Student: The target is taurine dioxygenase from Halalkalibaculum roseum: MLYDDAGFIKEFTDAASDSFSQFAERYEKYLLERNETEFRKAGHKIKPVALMIGVNEVVEEYEHAKKLLHNNEPDRKLRKSAEKIRNITEHVISELQDLQE

The starting antibody Fv is: VH: DVQLQESGPSLVKPSQTLSLTCSVTGDSITNGRWSWIRKFPGNRLEYMGYVNSRGKAAYNPSLKSRISITRDTSKNQYYLDLNSVTTEDTATYYCANLQNDYWGQGTLVTVSA VL: DIVLTQSPATLSVTPGNSVSLSCRASQSVQRKLHWYQQKSHESPRLLIKFASYLMSGIPSRFSGSGSGTDFTLSINSVETEDFGMYFCQQSRTRIATFGGGTKLEIK

Co-folded model of the target and the binder:
């Protein structure tokens, strides 16, 4: 028992917060560029973390946005999806911060 | 449509406790951070603190010994108590959820003998 | 404690001209810097989120840039409805902080 629970929680939540911050930035950038290769890489990277902490909304919106790209939907729909992801990830990050106390 | 509405006294005497209520309609206060923010004469904004999704509060260190933020989820309301007020606490008080850009209309509270 | 310093404190401009407002953070806030407008007798309104994301319903003459410690709000071709107070706000820490504000007024 070389570690306390507070130290482990801080380390995990900091890493998860960084992952979600990076995801939100890459999501918007690559979705609006219609860069499917990089967009899927961003989604692939966040899915395990999102599922582990139970944030299904992120995964659901990512899958929705893949359909938007496949259907060649207008830019306004892509911007709306990016806005939704920004809001979800901001909420997730604040909840992770509050776990650190 | 989400609406936040502040209520409480507009005049409080020095050394008393300032108590305000934020009534929220259109969204549940059980999710996110629900904040109190004040604007002083001269247009300076101060973030006072929040209550979170678990009912736990976090406070601006400058107010920590005097401030309490609580909630009642059955009424969908959250509250500000600021103890031992002085004339320097005169401000317009807003309830807000910054992540969603929800703001009340603000209520001016004057602290005067 | 992250201090946000806004400059100038007051900016006088003739409608139609363009302006830039500065916000400097005492330490990095990454891109977690947001811009608000507040007109007399109104609540603040979010213009720009996360340094550069223009909120829905905000005119395209508004834009934001920067990351880390130096941030700029730009208004191209200022209109009469744009006059008022402008605040930056950081969300890197649990307790947010606001800049001291810039008053945009008619020249």

Tutor: Every structure and binding outcome here is a computer prediction rather than a measurement.

Student: Numbering each chain sequentially, with H: for heavy, L: for light and no prefix for the target, what does H:Y50Q + L:K49D + L:Y53S do?

Tutor: It underperforms badly in silico. In the starting design, our template, H:Tyr50 hydrogen-bonds to Asp98, L:Lys49 forms a salt bridge with Glu90, and L:Tyr53 rests against Arg86. The candidate cannot be placed reliably, but removing two rings and putting an acid near Glu90 are plausible costs.

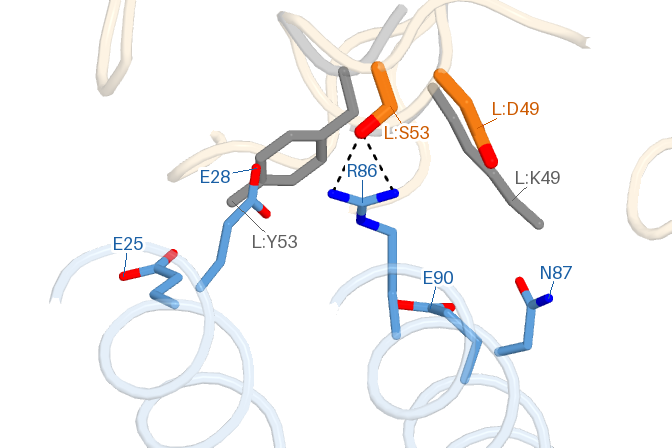
L:Y53S and L:K49D near Arg86 and Glu90, with old side chains gray, new ones orange and target residues blue. Only one of the repeated predictions is pictured each time, with dashes for its possible hydrogen bonds; the discussion ignores those that don't recur across predictions.

Student: What about H:N52R + L:K32H + L:Y53F?

Tutor: That combination is predicted to be harmful. H:Arg52 trades a hydrogen bond to Asp98 for a salt bridge, L:His32 settles against Ile93, and the ring at L:53 moves from Arg86 to Glu28. However, H:Tyr50 stops packing against Asp98 and H:Ser53 loses its hydrogen bond to Glu95, which may outweigh the gains.

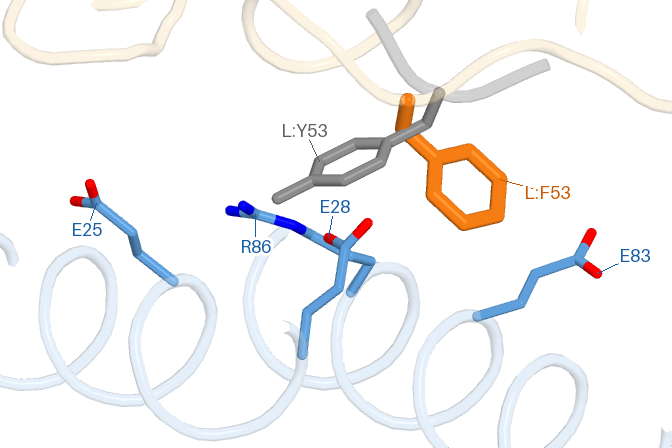
L:Y53F with Glu28 and Arg86.

Student: And L:R31K + L:M55E?

Tutor: This candidate outperforms the start in silico and becomes the template. In CDR-L1, L:Arg31 lay against Glu25, whereas L:Lys31 pairs with Glu28 and touches Arg86. Nearby, L:Gln30 gains a hydrogen bond to Ser21, L:Tyr53 gains one to Glu28, and L:Lys32 takes over the Glu90 salt bridge from L:Lys49. Neither residue at L:55 makes a lasting contact, so the lysine seems the likelier cause, though it is not tested alone.

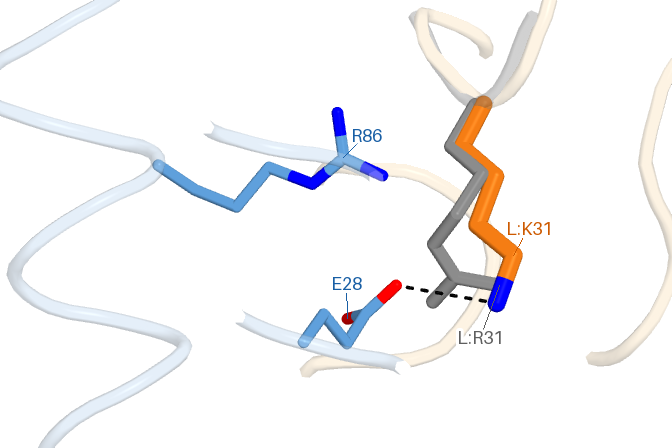
L:R31K with Glu28 and Arg86, the old binder overlaid on the new pose.

Student: How does H:N52D + H:S53L fare?

Tutor: It is predicted to be very harmful, with no dependable bound structure. In the template's CDR-H2, H:Asn52 touches Asp98 and H:Ser53 hydrogen-bonds to Glu95. Aspartate would probably repel the first acid, and a leucine side chain cannot bond to the second.

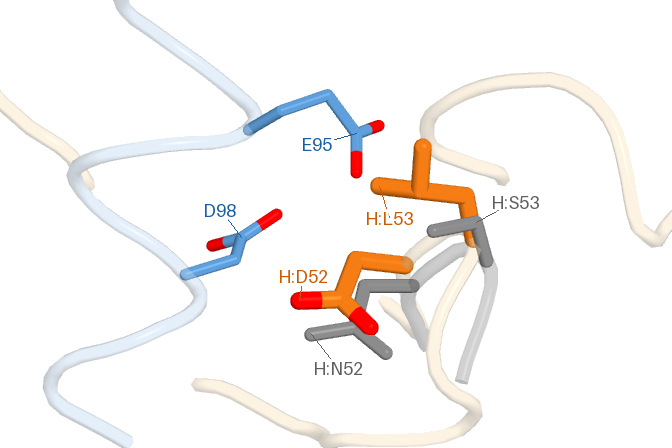
H:N52D and H:S53L overlaid on the earlier pose, beside Glu95 and Asp98.

Student: What happens with L:Q30W + L:K31R?

Tutor: The pair underperforms in silico. L:Trp30 lies against Ser21 and Glu25 but lacks glutamine's hydrogen bond. L:Arg31 keeps the Glu28 salt bridge and adds contact with Glu25, yet brings its positive charge close to Arg86. Either the missing bond or that repulsion could be responsible.

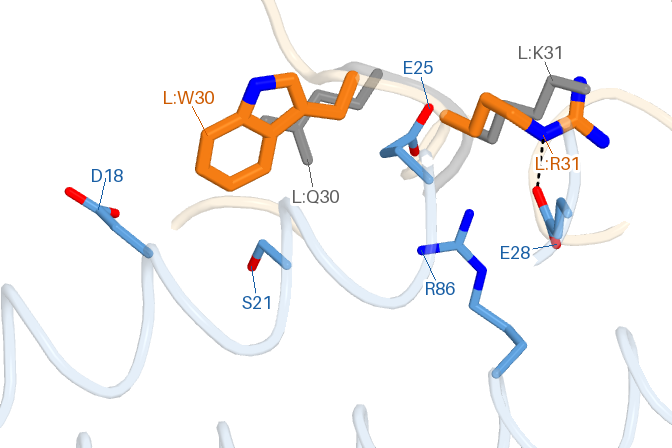
L:Q30W and L:K31R with Ser21, Glu25, Glu28 and Arg86.

Student: What does H:Q99T + L:Q30K do?

Tutor: These swaps are predicted to be harmful. In CDR-H3, H:Gln99 hydrogen-bonds to Ser94, which the shorter threonine apparently cannot reach. L:Lys30 only grazes Ser21 and Glu25, giving up the Ser21 bond, and its neighbor L:Lys31 loses the salt bridge to Glu28.

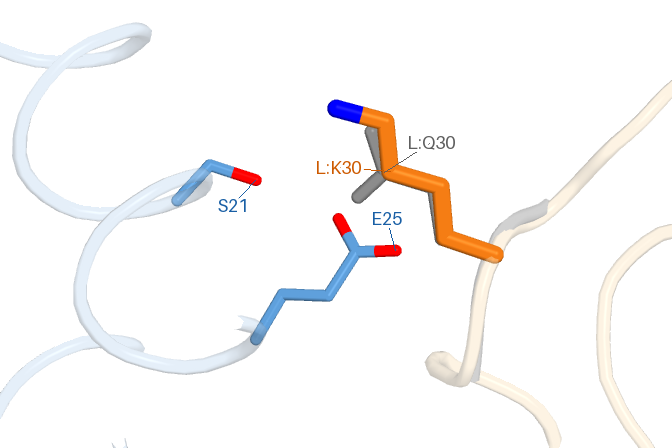
L:Q30K beside Ser21 and Glu25.

Student: And H:R54Y + L:K49N?

Tutor: In silico, it underperforms by a wide margin. The template's H:Arg54 bonds to the Asp98 backbone and touches Leu99, while the framework residue L:Lys49 now pairs with Glu83. The candidate's placement is uncertain, but losing two positive charges at such an acidic surface is a reasonable explanation.

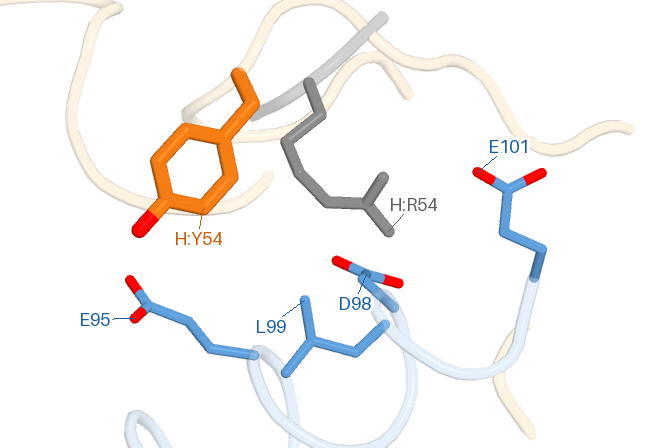
H:R54Y near Asp98 and Leu99.

Student: How about H:R33K + L:L54Y?

Tutor: That is predicted to be strongly harmful. H:Arg33, in CDR-H1, holds the Ser94 backbone, Gln97 and Asp98 together. Lysine still reaches Ser94 and Asp98 but misses Gln97, probably because one amino group cannot span as many partners as arginine's broad guanidinium. L:Leu54 only skims Glu83 and tyrosine finds no stable partner there. The bridge from L:Lys32 to Glu90 also goes.

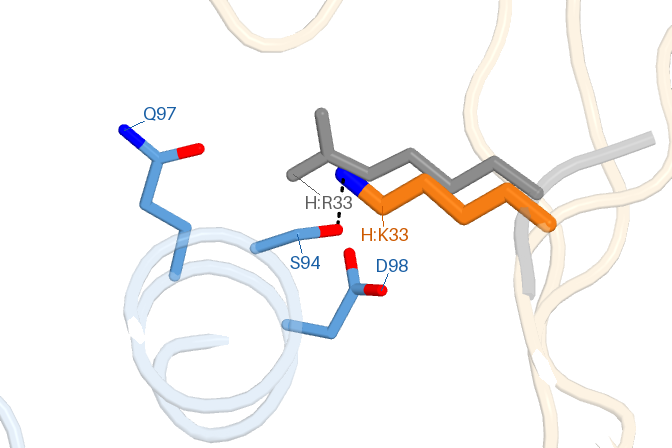
H:R33K with Ser94, Gln97 and Asp98.

Student: What comes of H:N31R + H:G32D + H:N52S?

Tutor: Together they are predicted to be helpful, and all three enter the template. H:Gly32 hardly reached Glu95, whereas H:Asp32 has a side chain that hydrogen-bonds to His91. H:Ser52 sits against Asp98 as asparagine did, and H:31 makes no lasting contact either way. The His91 bond is the visible gain, though its contribution is not isolated.

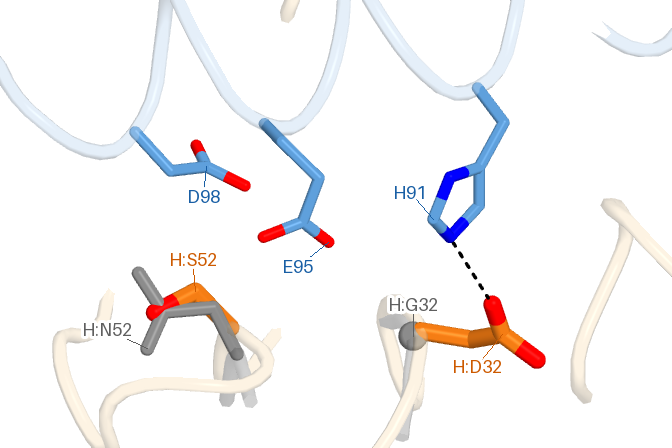
H:G32D and H:N52S with His91, Glu95 and Asp98.

Student: And H:S52R + L:R94S?

Tutor: It underperforms severely in silico, leaving no trustworthy pose. In CDR-L3, L:Arg94 lies against Gln97 and forms salt bridges with Asp98 and Glu101, which serine cannot do. Replacing the small H:Ser52 with arginine may also disturb the groups around Asp98.

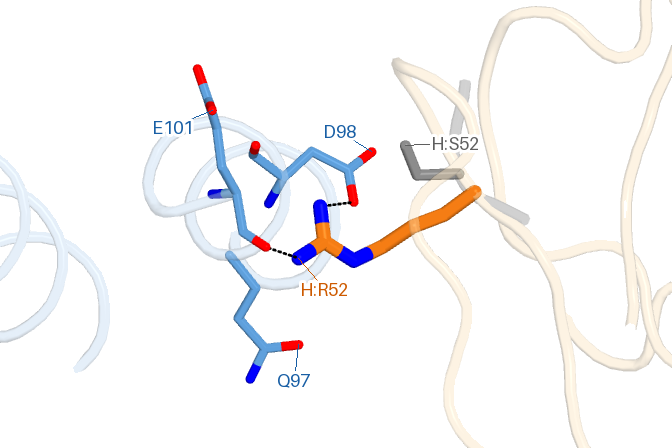
H:S52R near Gln97, Asp98 and Glu101.

Student: What about H:R54L + L:S91F?

Tutor: This pair outperforms the template in silico and is carried forward. L:Phe91 packs against Glu90, replacing serine's hydrogen bond. H:Arg54 rested on Leu99, while leucine only brushes it and Asp98. Elsewhere, H:Lys56 and L:Arg94 gain bonds to the backbones of Leu99 and Gln97 respectively, and H:Gln99 loses its Ser94 bond. The ring and the backbone bonds may more than repay the losses.

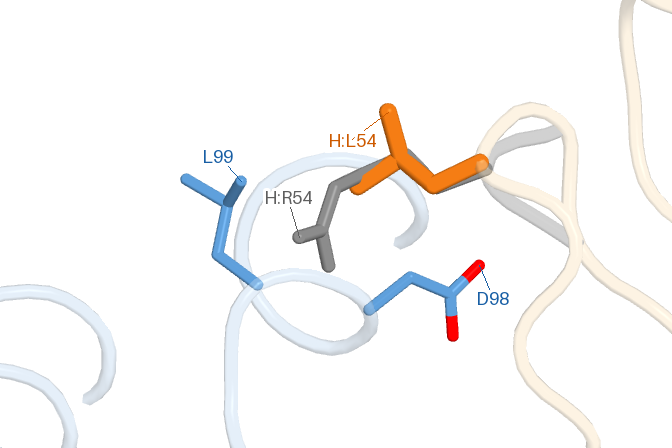
H:R54L beside Asp98 and Leu99.

Student: How does H:S53K + H:Q99P + L:Y53F do?

Tutor: It is predicted to be very harmful, and the binder shifts. H:Lys53 turns the Glu95 hydrogen bond into a salt bridge, and H:Pro99 meets Glu90 and His91 where glutamine made little contact. But L:Phe53 lacks the hydroxyl for bonding to Glu28 and leaves Arg79, Ala82 and Glu83. L:Lys31 switches from Glu28 to Glu25, and L:Gln30 loses its Ser21 bond. The new salt bridges apparently cannot replace that network.

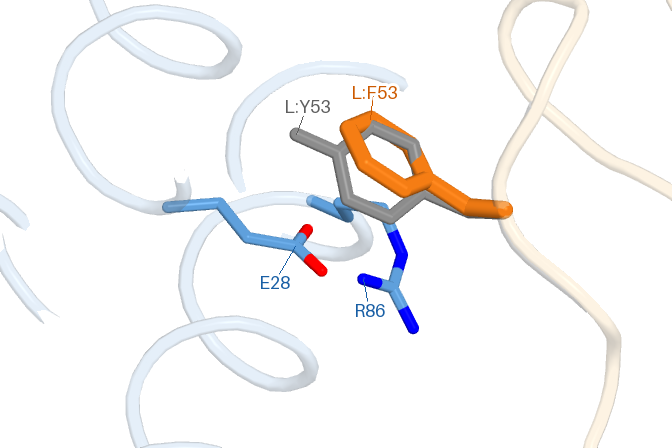
L:Y53F with Glu28 and Arg86, the old binder overlaid on the new pose.

Student: And H:Y50H + L:K31Y + L:Y53Q?

Tutor: The candidate greatly underperforms in silico. H:His50 keeps the hydrogen bond to Asp98 but not the packing. L:Tyr31 touches Glu25 and Arg86 without bridging to Glu28, and L:Gln53 retains only Glu83 from tyrosine's broad footprint. L:Lys49 also loses its links to Glu83 and Asn87, so much of the light chain's modelled grip is gone.

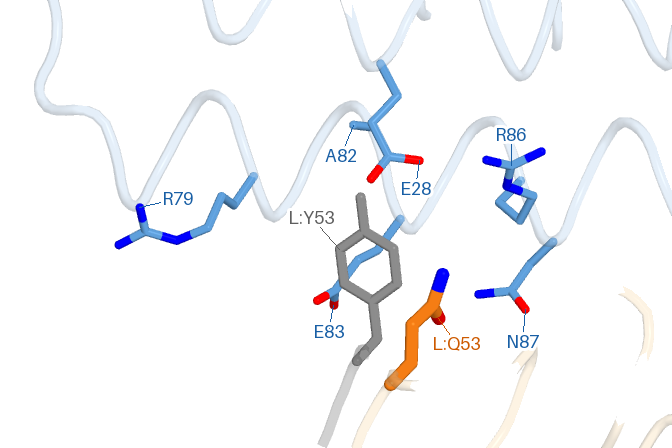
L:Y53Q with Glu28, Arg79, Ala82 and Glu83.

Student: What does H:S52N + L:Q30I + L:K31Y do?

Tutor: These swaps are predicted to be harmful. H:Asn52 still touches Asp98, but L:Ile30 exchanges the Ser21 bond for contact with Glu25. L:Tyr31 lies against Ala24, Glu25 and Arg86 and bonds to Glu90, at the cost of the Glu28 salt bridge. The heavy chain also loses its bonds to Glu95 and Leu99, which may add to the cost.

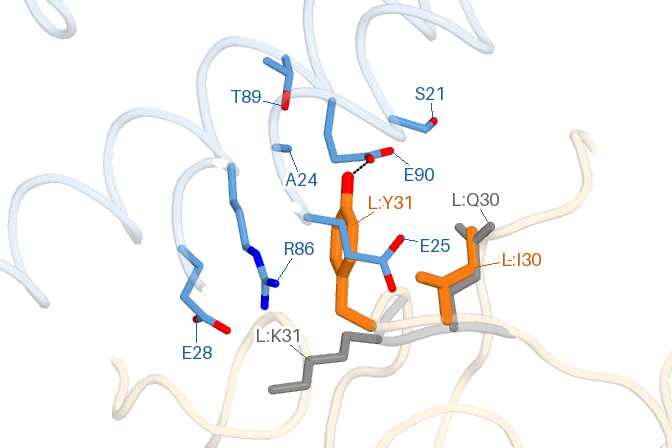
L:Q30I and L:K31Y with Ser21, Glu25, Glu28, Arg86 and Glu90.

Student: What about H:Y50E + L:R94L?

Tutor: It underperforms heavily in silico, and no reliable complex emerges. Both original residues hold Asp98, H:Tyr50 by a hydrogen bond and L:Arg94 by a salt bridge. The swaps would set an acid beside Asp98 while removing a balancing positive charge, which is probably unfavorable.

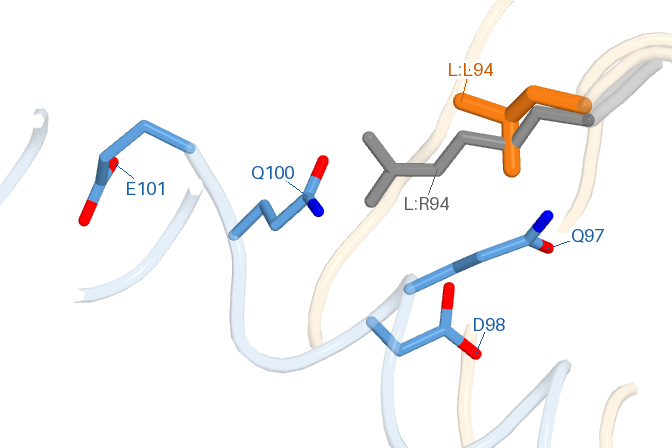
L:R94L overlaid on the earlier pose, near Gln97, Asp98 and Glu101.

Student: And H:R33K + L:K32G + L:F91N?

Tutor: That set is predicted to be highly harmful. H:Lys33 keeps Ser94 but loses both Gln97 and Asp98. L:Gly32 has no side chain to pair with Glu90, and L:Asn91 offers that acid a hydrogen bond in place of ring packing. Both candidates with H:Lys33 fare poorly, suggesting that arginine's shape matters, although both also lose the Glu90 salt bridge.

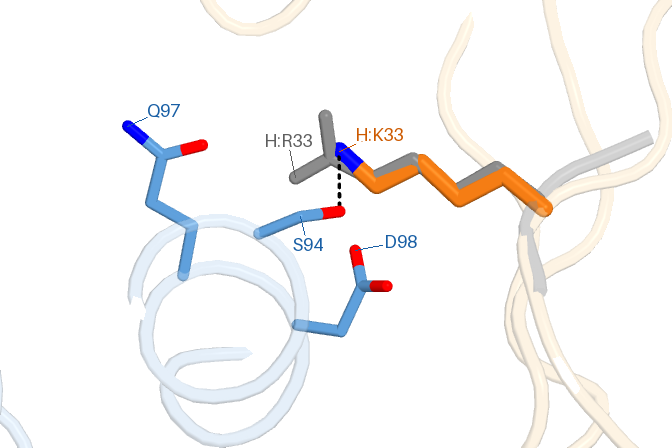
H:R33K beside Ser94, Gln97 and Asp98.

Student: How does H:S52Y + H:S53H fare?

Tutor: In silico it underperforms sharply. The two serines sit against Asp98 and Glu95, where large rings may not fit. That remains an inference, since the candidate's position on the target is unresolved.

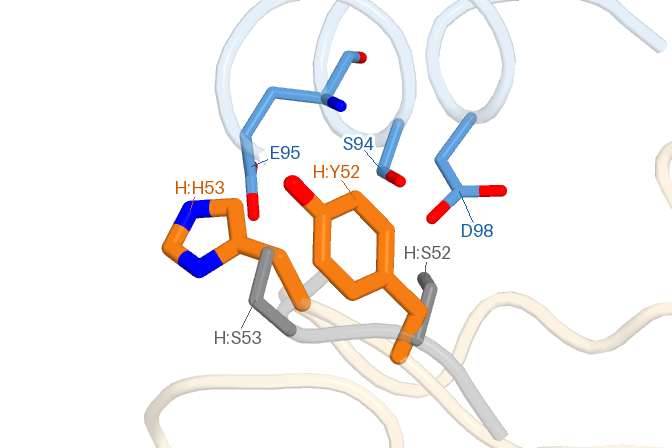
H:S52Y and H:S53H overlaid on the earlier pose, with Ser94, Glu95 and Asp98.

Student: What happens with L:K49R + L:Y53R?

Tutor: The pair is predicted to be very harmful and has no convincing bound arrangement. L:Lys49 engages Glu83 and Asn87, while L:Tyr53 bonds to Glu28 and lies across Arg79, Ala82 and Glu83. Arginine at L:53 removes the ring and may be repelled by Arg79 and Arg86, and at L:49 it may fit less well than lysine.

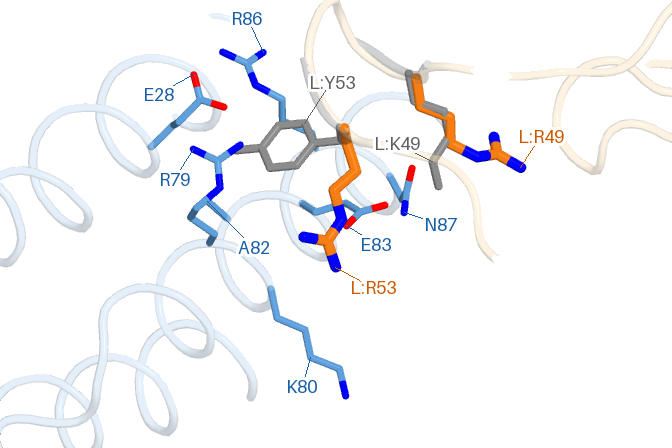
L:K49R and L:Y53R overlaid on the earlier pose, with Glu28, Arg79, Glu83, Arg86 and Asn87.

Student: Which design is best overall?

Tutor: The template carrying H:N31R + H:G32D + H:N52S + H:R54L + L:R31K + L:M55E + L:S91F. It far outperforms the start in silico, and its interface is predicted with confidence.

Its sequence is: VH: DVQLQESGPSLVKPSQTLSLTCSVTGDSITRDRWSWIRKFPGNRLEYMGYVSSLGKAAYNPSLKSRISITRDTSKNQYYLDLNSVTTEDTATYYCANLQNDYWGQGTLVTVSA VL: DIVLTQSPATLSVTPGNSVSLSCRASQSVQKKLHWYQQKSHESPRLLIKFASYLESGIPSRFSGSGSGTDFTLSINSVETEDFGMYFCQQFRTRIATFGGGTKLEIK

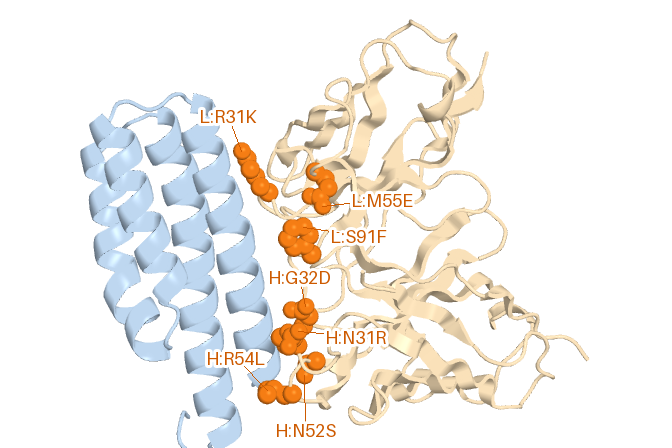
The whole final complex, with the target pale blue, the binder pale orange and side chains that differ from the start as orange spheres.

Student: What does this target want from a binder?

Tutor: The predictions favor well-placed positive charges and hydrogen-bond donors along its acidic helices. Asp98 is the hub, held by arginines at H:33 and L:94 and tyrosine at H:50. Small serines suit H:52 and H:53, beside Asp98 and Glu95, while H:Asp32 bonds to His91 and H:Lys56 to the Leu99 backbone.

On the light chain, they favor lysines at L:31, L:32 and L:49, facing Glu28, Glu90 and Glu83 respectively, and glutamine at L:30 for Ser21. Aromatic rings supply the packing: L:Phe50 and L:Phe91 against Glu90, and L:Tyr53 across Arg79, Ala82 and Glu83, with its hydroxyl on Glu28.

They disfavor acids next to Asp98, bulky residues at H:52 and H:53, and losing the bonds to Glu28. Even lysine and arginine should not be assumed interchangeable. Because the swaps come in groups, each of these single-position preferences remains an inference.